The target is an IrrE N-terminal-like domain-containing protein.

Target sequence: MYKLLVFFLLISLLSCQSNSQPEPPQYNVPAEVEPFILAFRQEAQQRNKTVATNNLIVTFGTTLGEDVCGECIPGKTPRIVLNIDDFCWQKASQQERECLIFHELGHCLLNRAHKTDKFPNGAFISLMNPDNVTVYATCRYPIGDDECDKRPRRSYYIDELFDSSTPTPTWGK

Starting minibinder sequence: NPPSYDDLSDGQKNAIRLFGEDEKRDLAGLSPDSPENRRRLAERAEIYMRQKQFPMDHFDAVLPELLEMQR

Predicted starting complex, target first:
């Protein structure tokens, strides 16, 4: 009798702990960033990838990592810090902003690490490179005859973001 | 011998000049000699050079040229 009562008490204690509700998702994203979060969900959906964006904080502030314009701080609620310096965001084109947000979402929501590999033509294989996240944006300061309109590359880089086995595109050969 | 600014191509130098002209306007509220100006210019120059895939070993040669343009 007594040993059975102690056993039921121990089970009840474990049940009480398992009855704890997790914290609700936290979502706080600046209005000017929201379109890029929506775009990320749409691109995932088109590729039959399920991603949850309802637990995410984005702030403008001082970045402390190696990437100057953006940072993913992993944790219970992932946080993206966008450098408040006007060179990073305010002067950025829509495509540059998307590259930056998708790069940080790659870290925060897709668990992607940096990938530094290049194609034979010198272009980065991945948006997850640490050196030039603007892989499908136009140039602000062209160098001579550089191909500066990289917008046609967008679909490849987003494919590779969601699938690191994406084949080499024709322009990367 | 360390990399020098003169090792860069004419196209690279022209791109750096265009960037430097924008930075001169954007940072005009700071004294060129101030630590805050140097820090902000260095951060922005690093982003720029990485985006253009400049040889980053030239960074220490490029930054003084950008600072001189602000004067």
């Amino acid at each position: 009798m007594y040993k059975l009562l102690v056993f039921f008490l121990l089970i009840s204690l474990l049940s009480c702990q398992s009855n704890s509700q997790p914290e609700p998702p936290q979502y706080n994203v600046p209005a000017e960033v929201e379109p890029f979060i929506l775009a990320f969900r749409q691109e995932a959906q088109q590729r039959n990838k399920t991603v949850a964006t309802n637990n995410l904080i984005v702030t403008f502030g001082t970045t402390l990592g190696e990437d100057v314009c953006g940072e993913c701080i992993p944790g219970k609620t992932p946080r993206i810090v966008l450098n408040i310096d006007d060179f990073c965001w305010q002067k950025a084109s829509q495509q540059e902003r998307e590259c930056l947000i998708f790069h940080e979402l790659g870290h925060c929501l897709l668990n992607r690490a940096h990938k530094t590999d290049k194609f034979p033509n010198g272009a980065f294989i991945s948006l997850m490179n640490p050196d030039n996240v603007t892989v499908y944006a136009t140039c602000r300061y062209p160098i001579g005859d550089d191909e500066c309109d990289k917008r046609p590359r967008r679909s490849y880089y987003i494919d590779e973001l969601f699938d690191s086995s994406t084949p080499t595109p024709t322009w990367g050969k | 011998n360390p990399p020098s600014y003169d090792d860069l191509s004419d196209g690279q130098k022209n791109a750096i000049r265009l960037f430097g002209e924008d930075e001169k306007r954007d940072l005009a509220g700071l004294s060129p000699d101030s630590p805050e100006n140097r820090r902000r210019l260095a951060e922005r120059a690093e982003i720029y050079m990485r985006q253009k895939q400049f040889p980053m070993d030239h960074f220490d040669a490029v930054l003084p040229e950008l600072l001189e343009m602000q004067r």

All structures and binding outcomes here are computed predictions, not measurements.

## Design 1

Is Arg40Ile + Arg50Phe predicted to make a better, worse or equivalent binder?

A worse one, so the starting sequence remains the baseline. These helix 2 arginines form salt bridges with target Asp85 and Asp131, respectively. Hydrophobic replacements cannot, which may explain why the variant has no reliable pose.

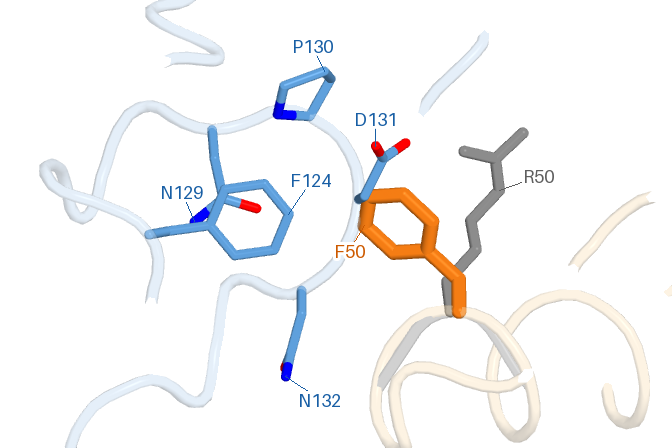
Arg50Phe overlaid on the earlier pose near target Phe124 and Asp131, with the old side chain gray, the new orange and target residues blue. Throughout, dashed lines are the polar contacts of just the one model drawn; a bond that most other predictions lack is treated as absent in the text.

## Design 2

Which is predicted to bind more tightly, Glu46Lys + Tyr48Phe or the baseline?

The variant, by far, and it becomes the baseline. On helix 2, Glu46 only grazes target Val68, whereas Lys46 rests against Asp67, plausibly suiting that acidic loop. Phe48 keeps the contact with target Tyr141 without a hydroxyl. Binder Ala15 and Lys52 also gain contacts with Tyr141, though Arg40 loses its salt bridge. Neither substitution can be credited alone.

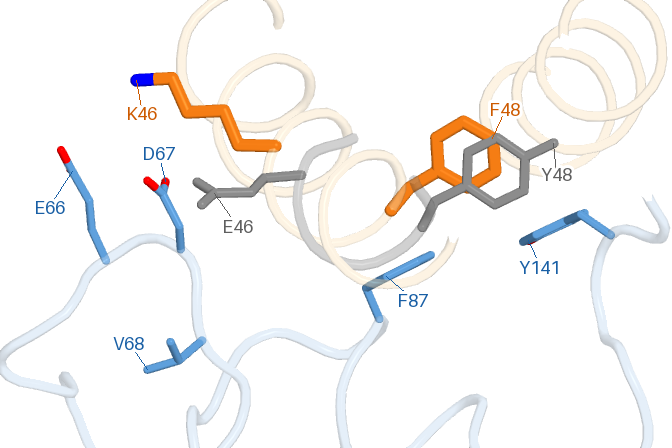
Glu46Lys + Tyr48Phe with target Asp67, Val68 and Tyr141.

## Design 3

Say we introduce Leu18Phe + Arg40Ser. Should we expect a gain, a loss or no real change in binding?

A large predicted loss, with no dependable pose. Binder Arg40 now only brushes target Asp85, while Leu18 on helix 1 lies against target Tyr141 and Pro142. A bulkier ring may fit poorly there.

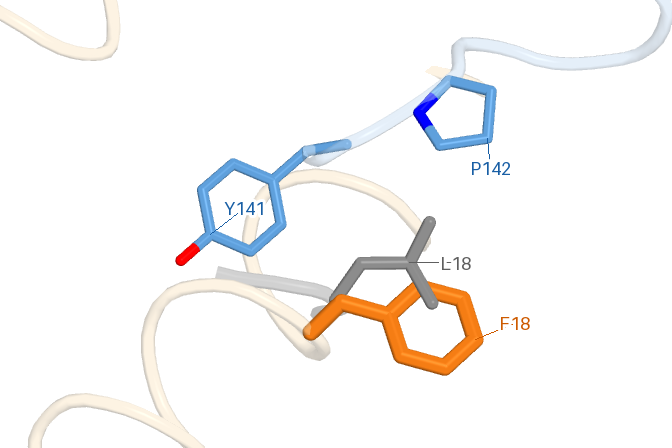
Leu18Phe beside target Tyr141 and Pro142.

## Design 4

Suppose the binder carries Phe48Lys + Gln53Tyr. What happens to binding?

It is predicted to weaken greatly, and the binder's placement becomes uncertain. Lysine puts a charge where a ring meets target Tyr141. Tyrosine replaces a loop glutamine that hydrogen-bonds to target Lys118 and touches Phe124. Either could be responsible.

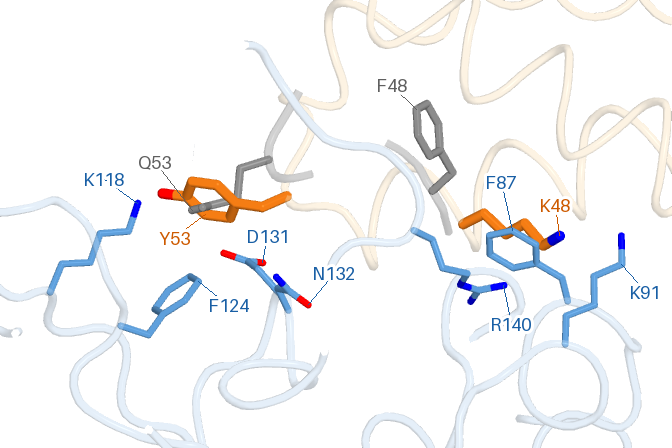
Phe48Lys + Gln53Tyr overlaid on the earlier pose, with target Phe87, Lys118 and Phe124.

## Design 5

Would Asp22Tyr + Phe54Arg make binding worse or better?

Far worse, in a prediction that yields no convincing pose. In the baseline, Asp22 on helix 1 hydrogen-bonds to target Tyr141, and loop residue Phe54 meets target Ile143. Added bulk at the first site and charge at the second may both be unsuitable.

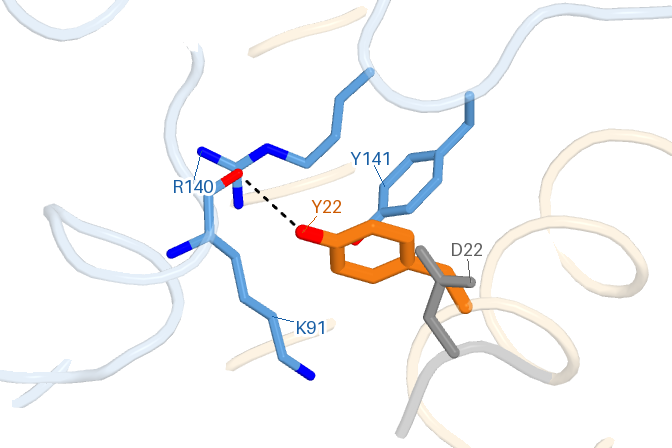
Asp22Tyr near target Lys91, Arg140 and Tyr141.

## Design 6

Does Lys46Val + Arg50Asp give a better, worse or equivalent binder?

A worse one, as modelled. Both original side chains touch target Asp67, with Arg50 supplying a salt bridge and a hydrogen bond to its backbone. Val46 finds no stable partner and Asp50 meets target Val68 instead, suggesting that this loop prefers the positive pair.

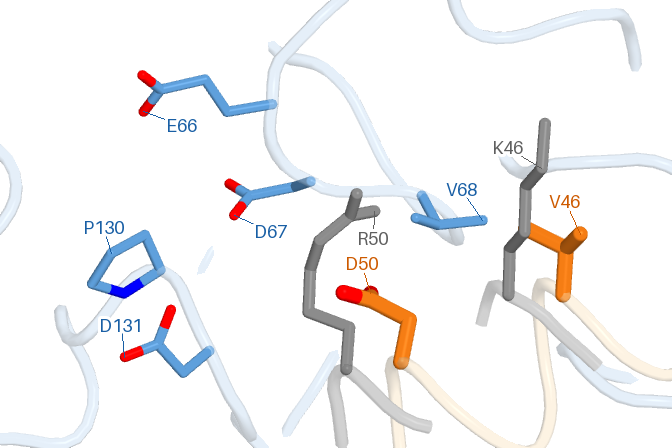
Lys46Val + Arg50Asp near target Asp67, Val68 and Asp131.

## Design 7

Between Asp22Asn + Ile47Lys and the baseline, which should bind more tightly?

The baseline, by a wide predicted margin; the variant cannot be placed reliably. Ile47 on helix 2 nestles among target Asp67, Val68, Cys69 and Phe87, where burying a charge is probably costly. Asparagine also removes the charge from the binder's hydrogen bond to target Tyr141.

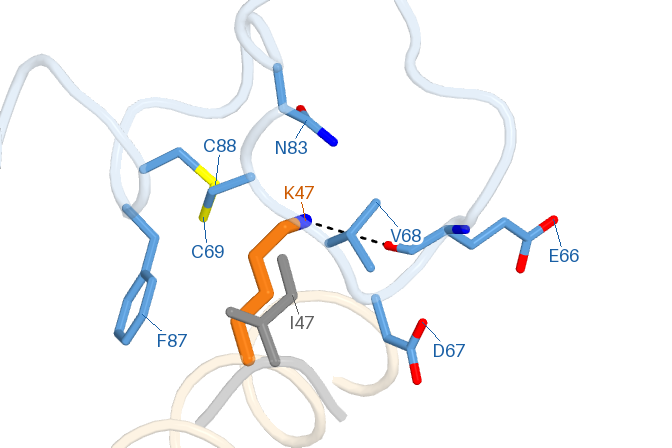
Ile47Lys among target Val68, Cys69 and Phe87.

## Design 8

Say we build in Arg50Glu + Gln51Val. Gain, loss or no real change?

A large loss in computed binding. These helix 2 positions give up the salt bridge to target Asp67 and a backbone hydrogen bond with Asn132, and neither replacement keeps a lasting contact. Nearby target acids may repel the glutamate.

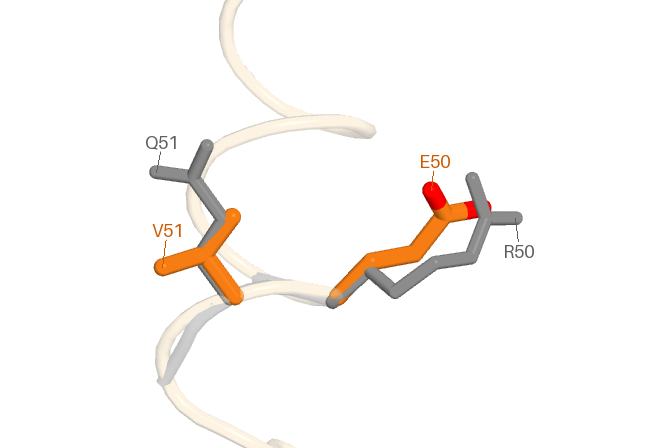
Arg50Glu + Gln51Val, with the old binder overlaid on the new pose.

## Design 9

What happens to binding if we introduce Phe19Leu + Ile47Arg?

It is expected to weaken sharply. On helix 1, Leu19 retains target Tyr141 but loses Phe87. Arg47 gains a salt bridge to target Asp85 and a hydrogen bond to the Glu66 backbone, yet leaves Val68 and Cys69. The new polar contacts apparently cannot replace the hydrophobic fit.

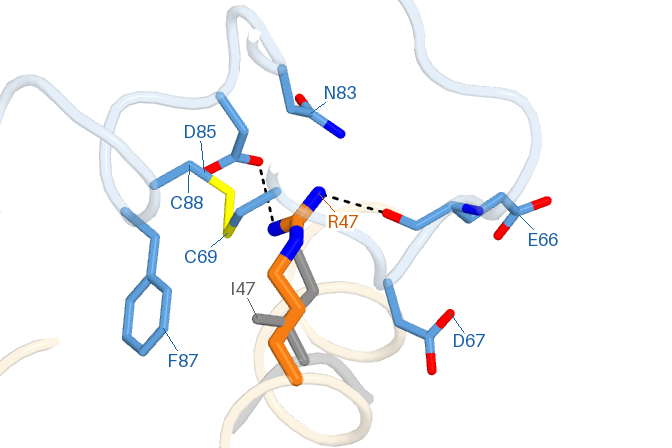
Ile47Arg with target Glu66, Asp85 and Phe87.

## Design 10

Would the binder do worse or better with Phe19Ser + Ile47Asn?

Far worse, by prediction, and no trustworthy pose emerges. Both original side chains lean on target Phe87, so small polar replacements probably dismantle a shared hydrophobic cluster.

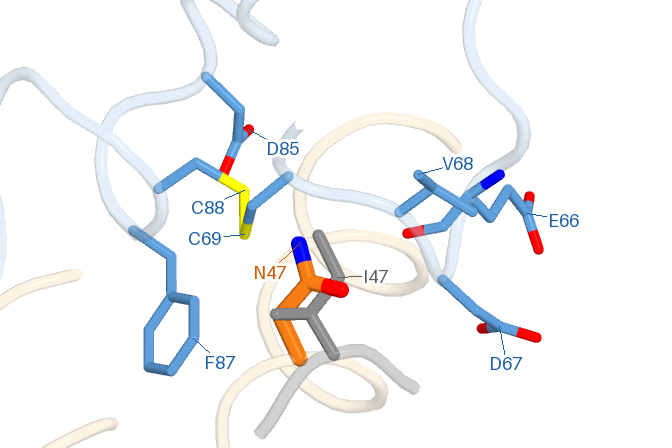
Ile47Asn near target Val68, Cys69 and Phe87.

## Design 11

How does Glu43His + Arg50Asn rate: better, worse or equivalent?

Worse in predicted binding. On helix 2, Glu43 only skims target Glu66, whereas His43 hydrogen-bonds to that residue's backbone and to Asp67 and Asn83. Asn50 touches target Asp131 but lacks arginine's bonds to Asp67. That loss may outweigh the gains, even though binder Lys46 now bridges to Asp67.

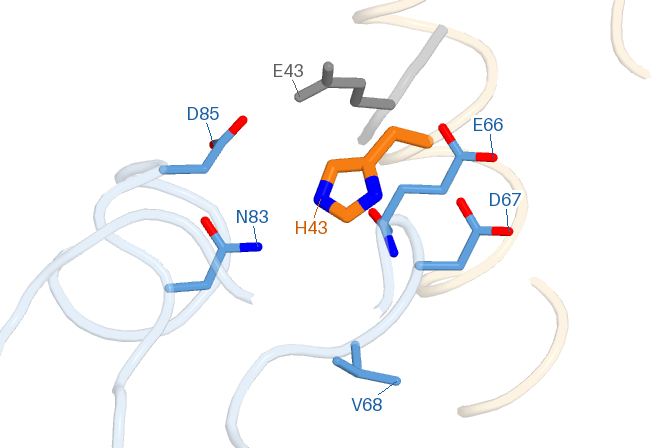
Glu43His with target Glu66, Asp67 and Asn83.

## Design 12

Compare Glu43Trp + Phe54Leu with the baseline: which is modelled to bind more tightly?

The variant, by a large margin, and both substitutions carry forward. Trp43 spreads across target Asp67, Asn83, Asp85 and Cys88, while Leu54 largely withdraws from target Ile143. The benefit could come from the new packing or from removing a negative charge beside an acidic surface.

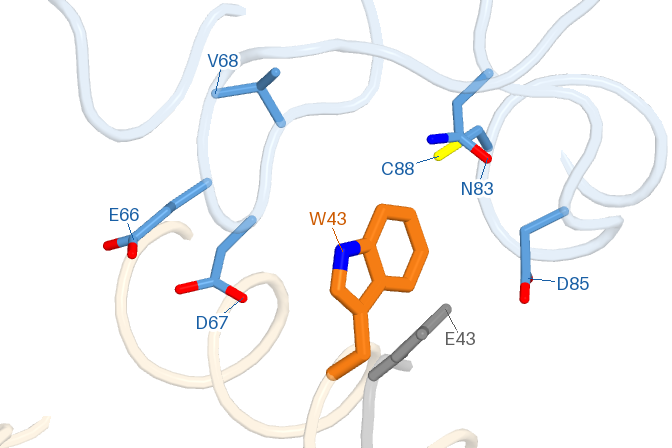
Glu43Trp with target Asp67, Asn83, Asp85 and Cys88.

## Design 13

With Asp22Leu + Gln53Val, is there a gain, a loss or no real change?

A large predicted loss. These nonpolar side chains cannot keep the hydrogen bonds to target Tyr141 and Lys118. The binder shifts, leaving Leu22 in faint contact with target Tyr141 and Ile143, and Val53 without a consistent partner.

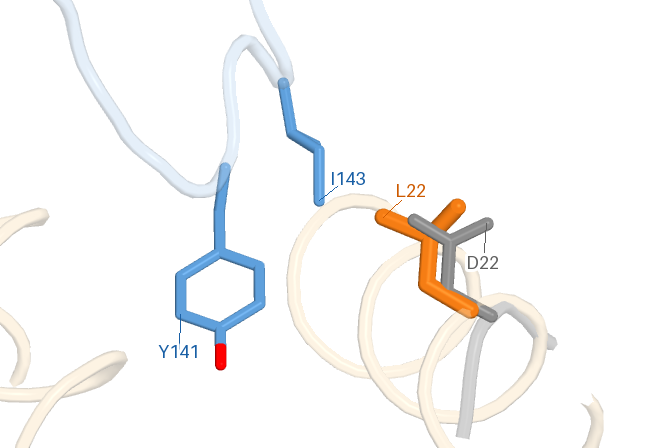
Asp22Leu near target Tyr141 and Ile143, with the old binder overlaid on the new pose.

## Design 14

Suppose we make Arg40Lys + Trp43Ala. How does binding respond?

It is predicted to improve, giving a new baseline. Lys40, like arginine, hardly reaches target Asp85. Ala43 trades tryptophan's broad packing for contact with target Glu66, which binder Arg39 now also meets. The contacts do not readily explain the gain, but tryptophan's bulk seems dispensable.

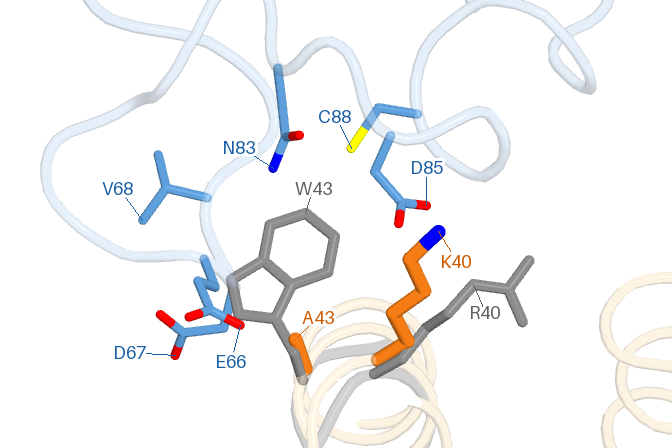
Arg40Lys + Trp43Ala near target Glu66, Asp67 and Asp85.

## Design 15

Hypothetically, is binding worse or better with Ala15Leu + Gln53Ile?

Far worse, as computed. On helix 1, Leu15 meets target Ile143, whereas alanine meets Tyr141. Ile53 forfeits glutamine's hydrogen bonds to target Lys118 and Asp131 and its packing against Phe124 and Val133, a plausible source of the decline.

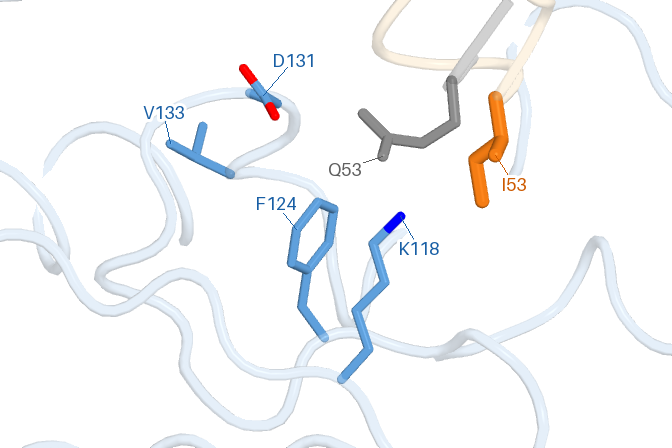
Gln53Ile with target Lys118, Phe124, Asp131 and Val133.

## Design 16

Is Ala43Asp + Arg50Lys a better, worse or equivalent binder?

A worse one, in the prediction. Asp43 brings a like charge close to target Glu66. Lys50 preserves the salt bridge to target Asp67 but loses the hydrogen bond to its backbone and the Asp131 contact, so charge alone may not replace arginine.

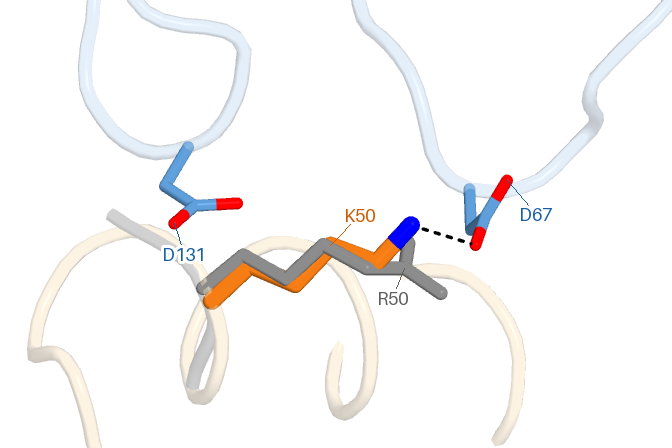
Arg50Lys with target Asp67 and Asp131.

## Design 17

Which is expected to hold the target more tightly, Arg39Gln + Gln53Ala or the baseline?

The baseline is. On helix 2, Gln39 exchanges packing against target Glu66 for a hydrogen bond. Ala53 seems too short to reach glutamine's partners around target Lys118 and Phe124.

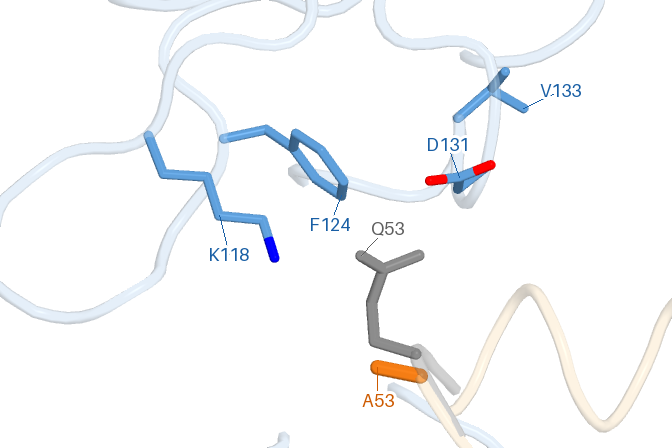
Gln53Ala near target Lys118, Phe124 and Asp131.

## Design 18

Say we engineer Ala43Arg + Gln53Glu. Gain, loss or no real change?

A predicted loss. Arg43 still touches target Glu66, but binder Arg39 no longer does. Glu53 forms a salt bridge with target Lys118 and a hydrogen bond to Asn132, while losing Asp131 and Val133. Neutral glutamine may better suit a site bearing both charges.

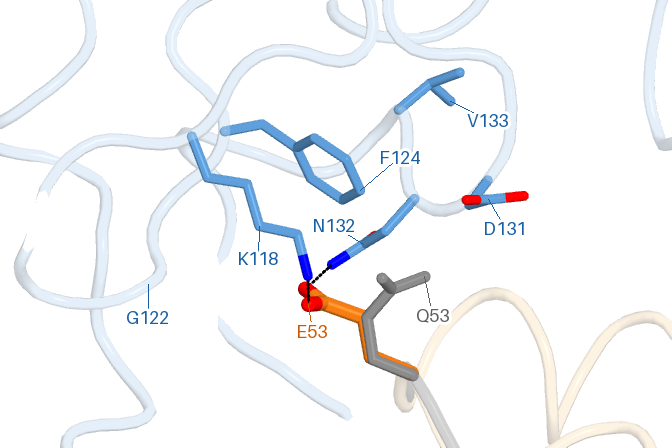
Gln53Glu with target Lys118, Phe124, Asp131 and Asn132.

## What the predictions favor

Design 14 is the best overall, with far better predicted binding than the start. It carries Arg40Lys + Glu43Ala + Glu46Lys + Tyr48Phe + Phe54Leu.

Final sequence: NPPSYDDLSDGQKNAIRLFGEDEKRDLAGLSPDSPENRRKLAARAKIFMRQKQLPMDHFDAVLPELLEMQR

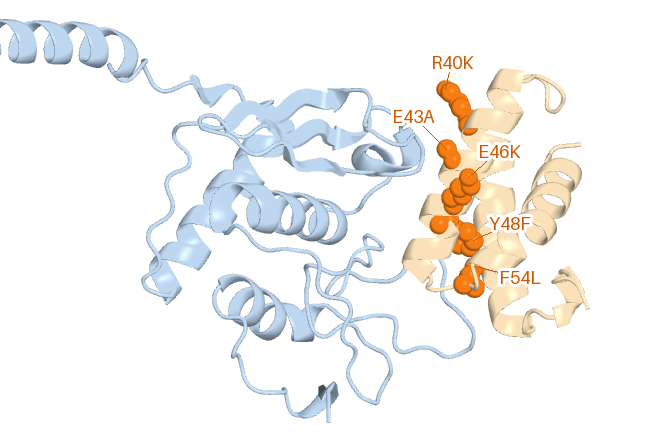
The final complex, with the target pale blue, the binder pale orange and side chains that differ from the start as orange spheres.

Because the substitutions come in pairs, preferences at single positions are inferences. The predictions favor a hydrophobic center: binder Phe19 and Ile47 against target Phe87, and binder Ala15, Leu18, Phe19 and Phe48 around target Tyr141, which also hydrogen-bonds with binder Asp22 and Lys52.

Around this center, they favor matched polar groups. Binder Lys46 and Arg50 face target Asp67, binder Arg44 pairs with target Asp85, and binder Glu23 and Asp26 pair with target Lys91. Binder Gln51 bonds to the backbone of target Asn132, while binder Gln53 links target Lys118 and Asp131.

Binder position 43 accommodates alanine or tryptophan, and position 54 accepts leucine. The changes to avoid are an acid at 43, charged or polar residues at 47, smaller side chains at 19, added bulk at 15 or 18, and replacement of Asp22, Arg50 or Gln53.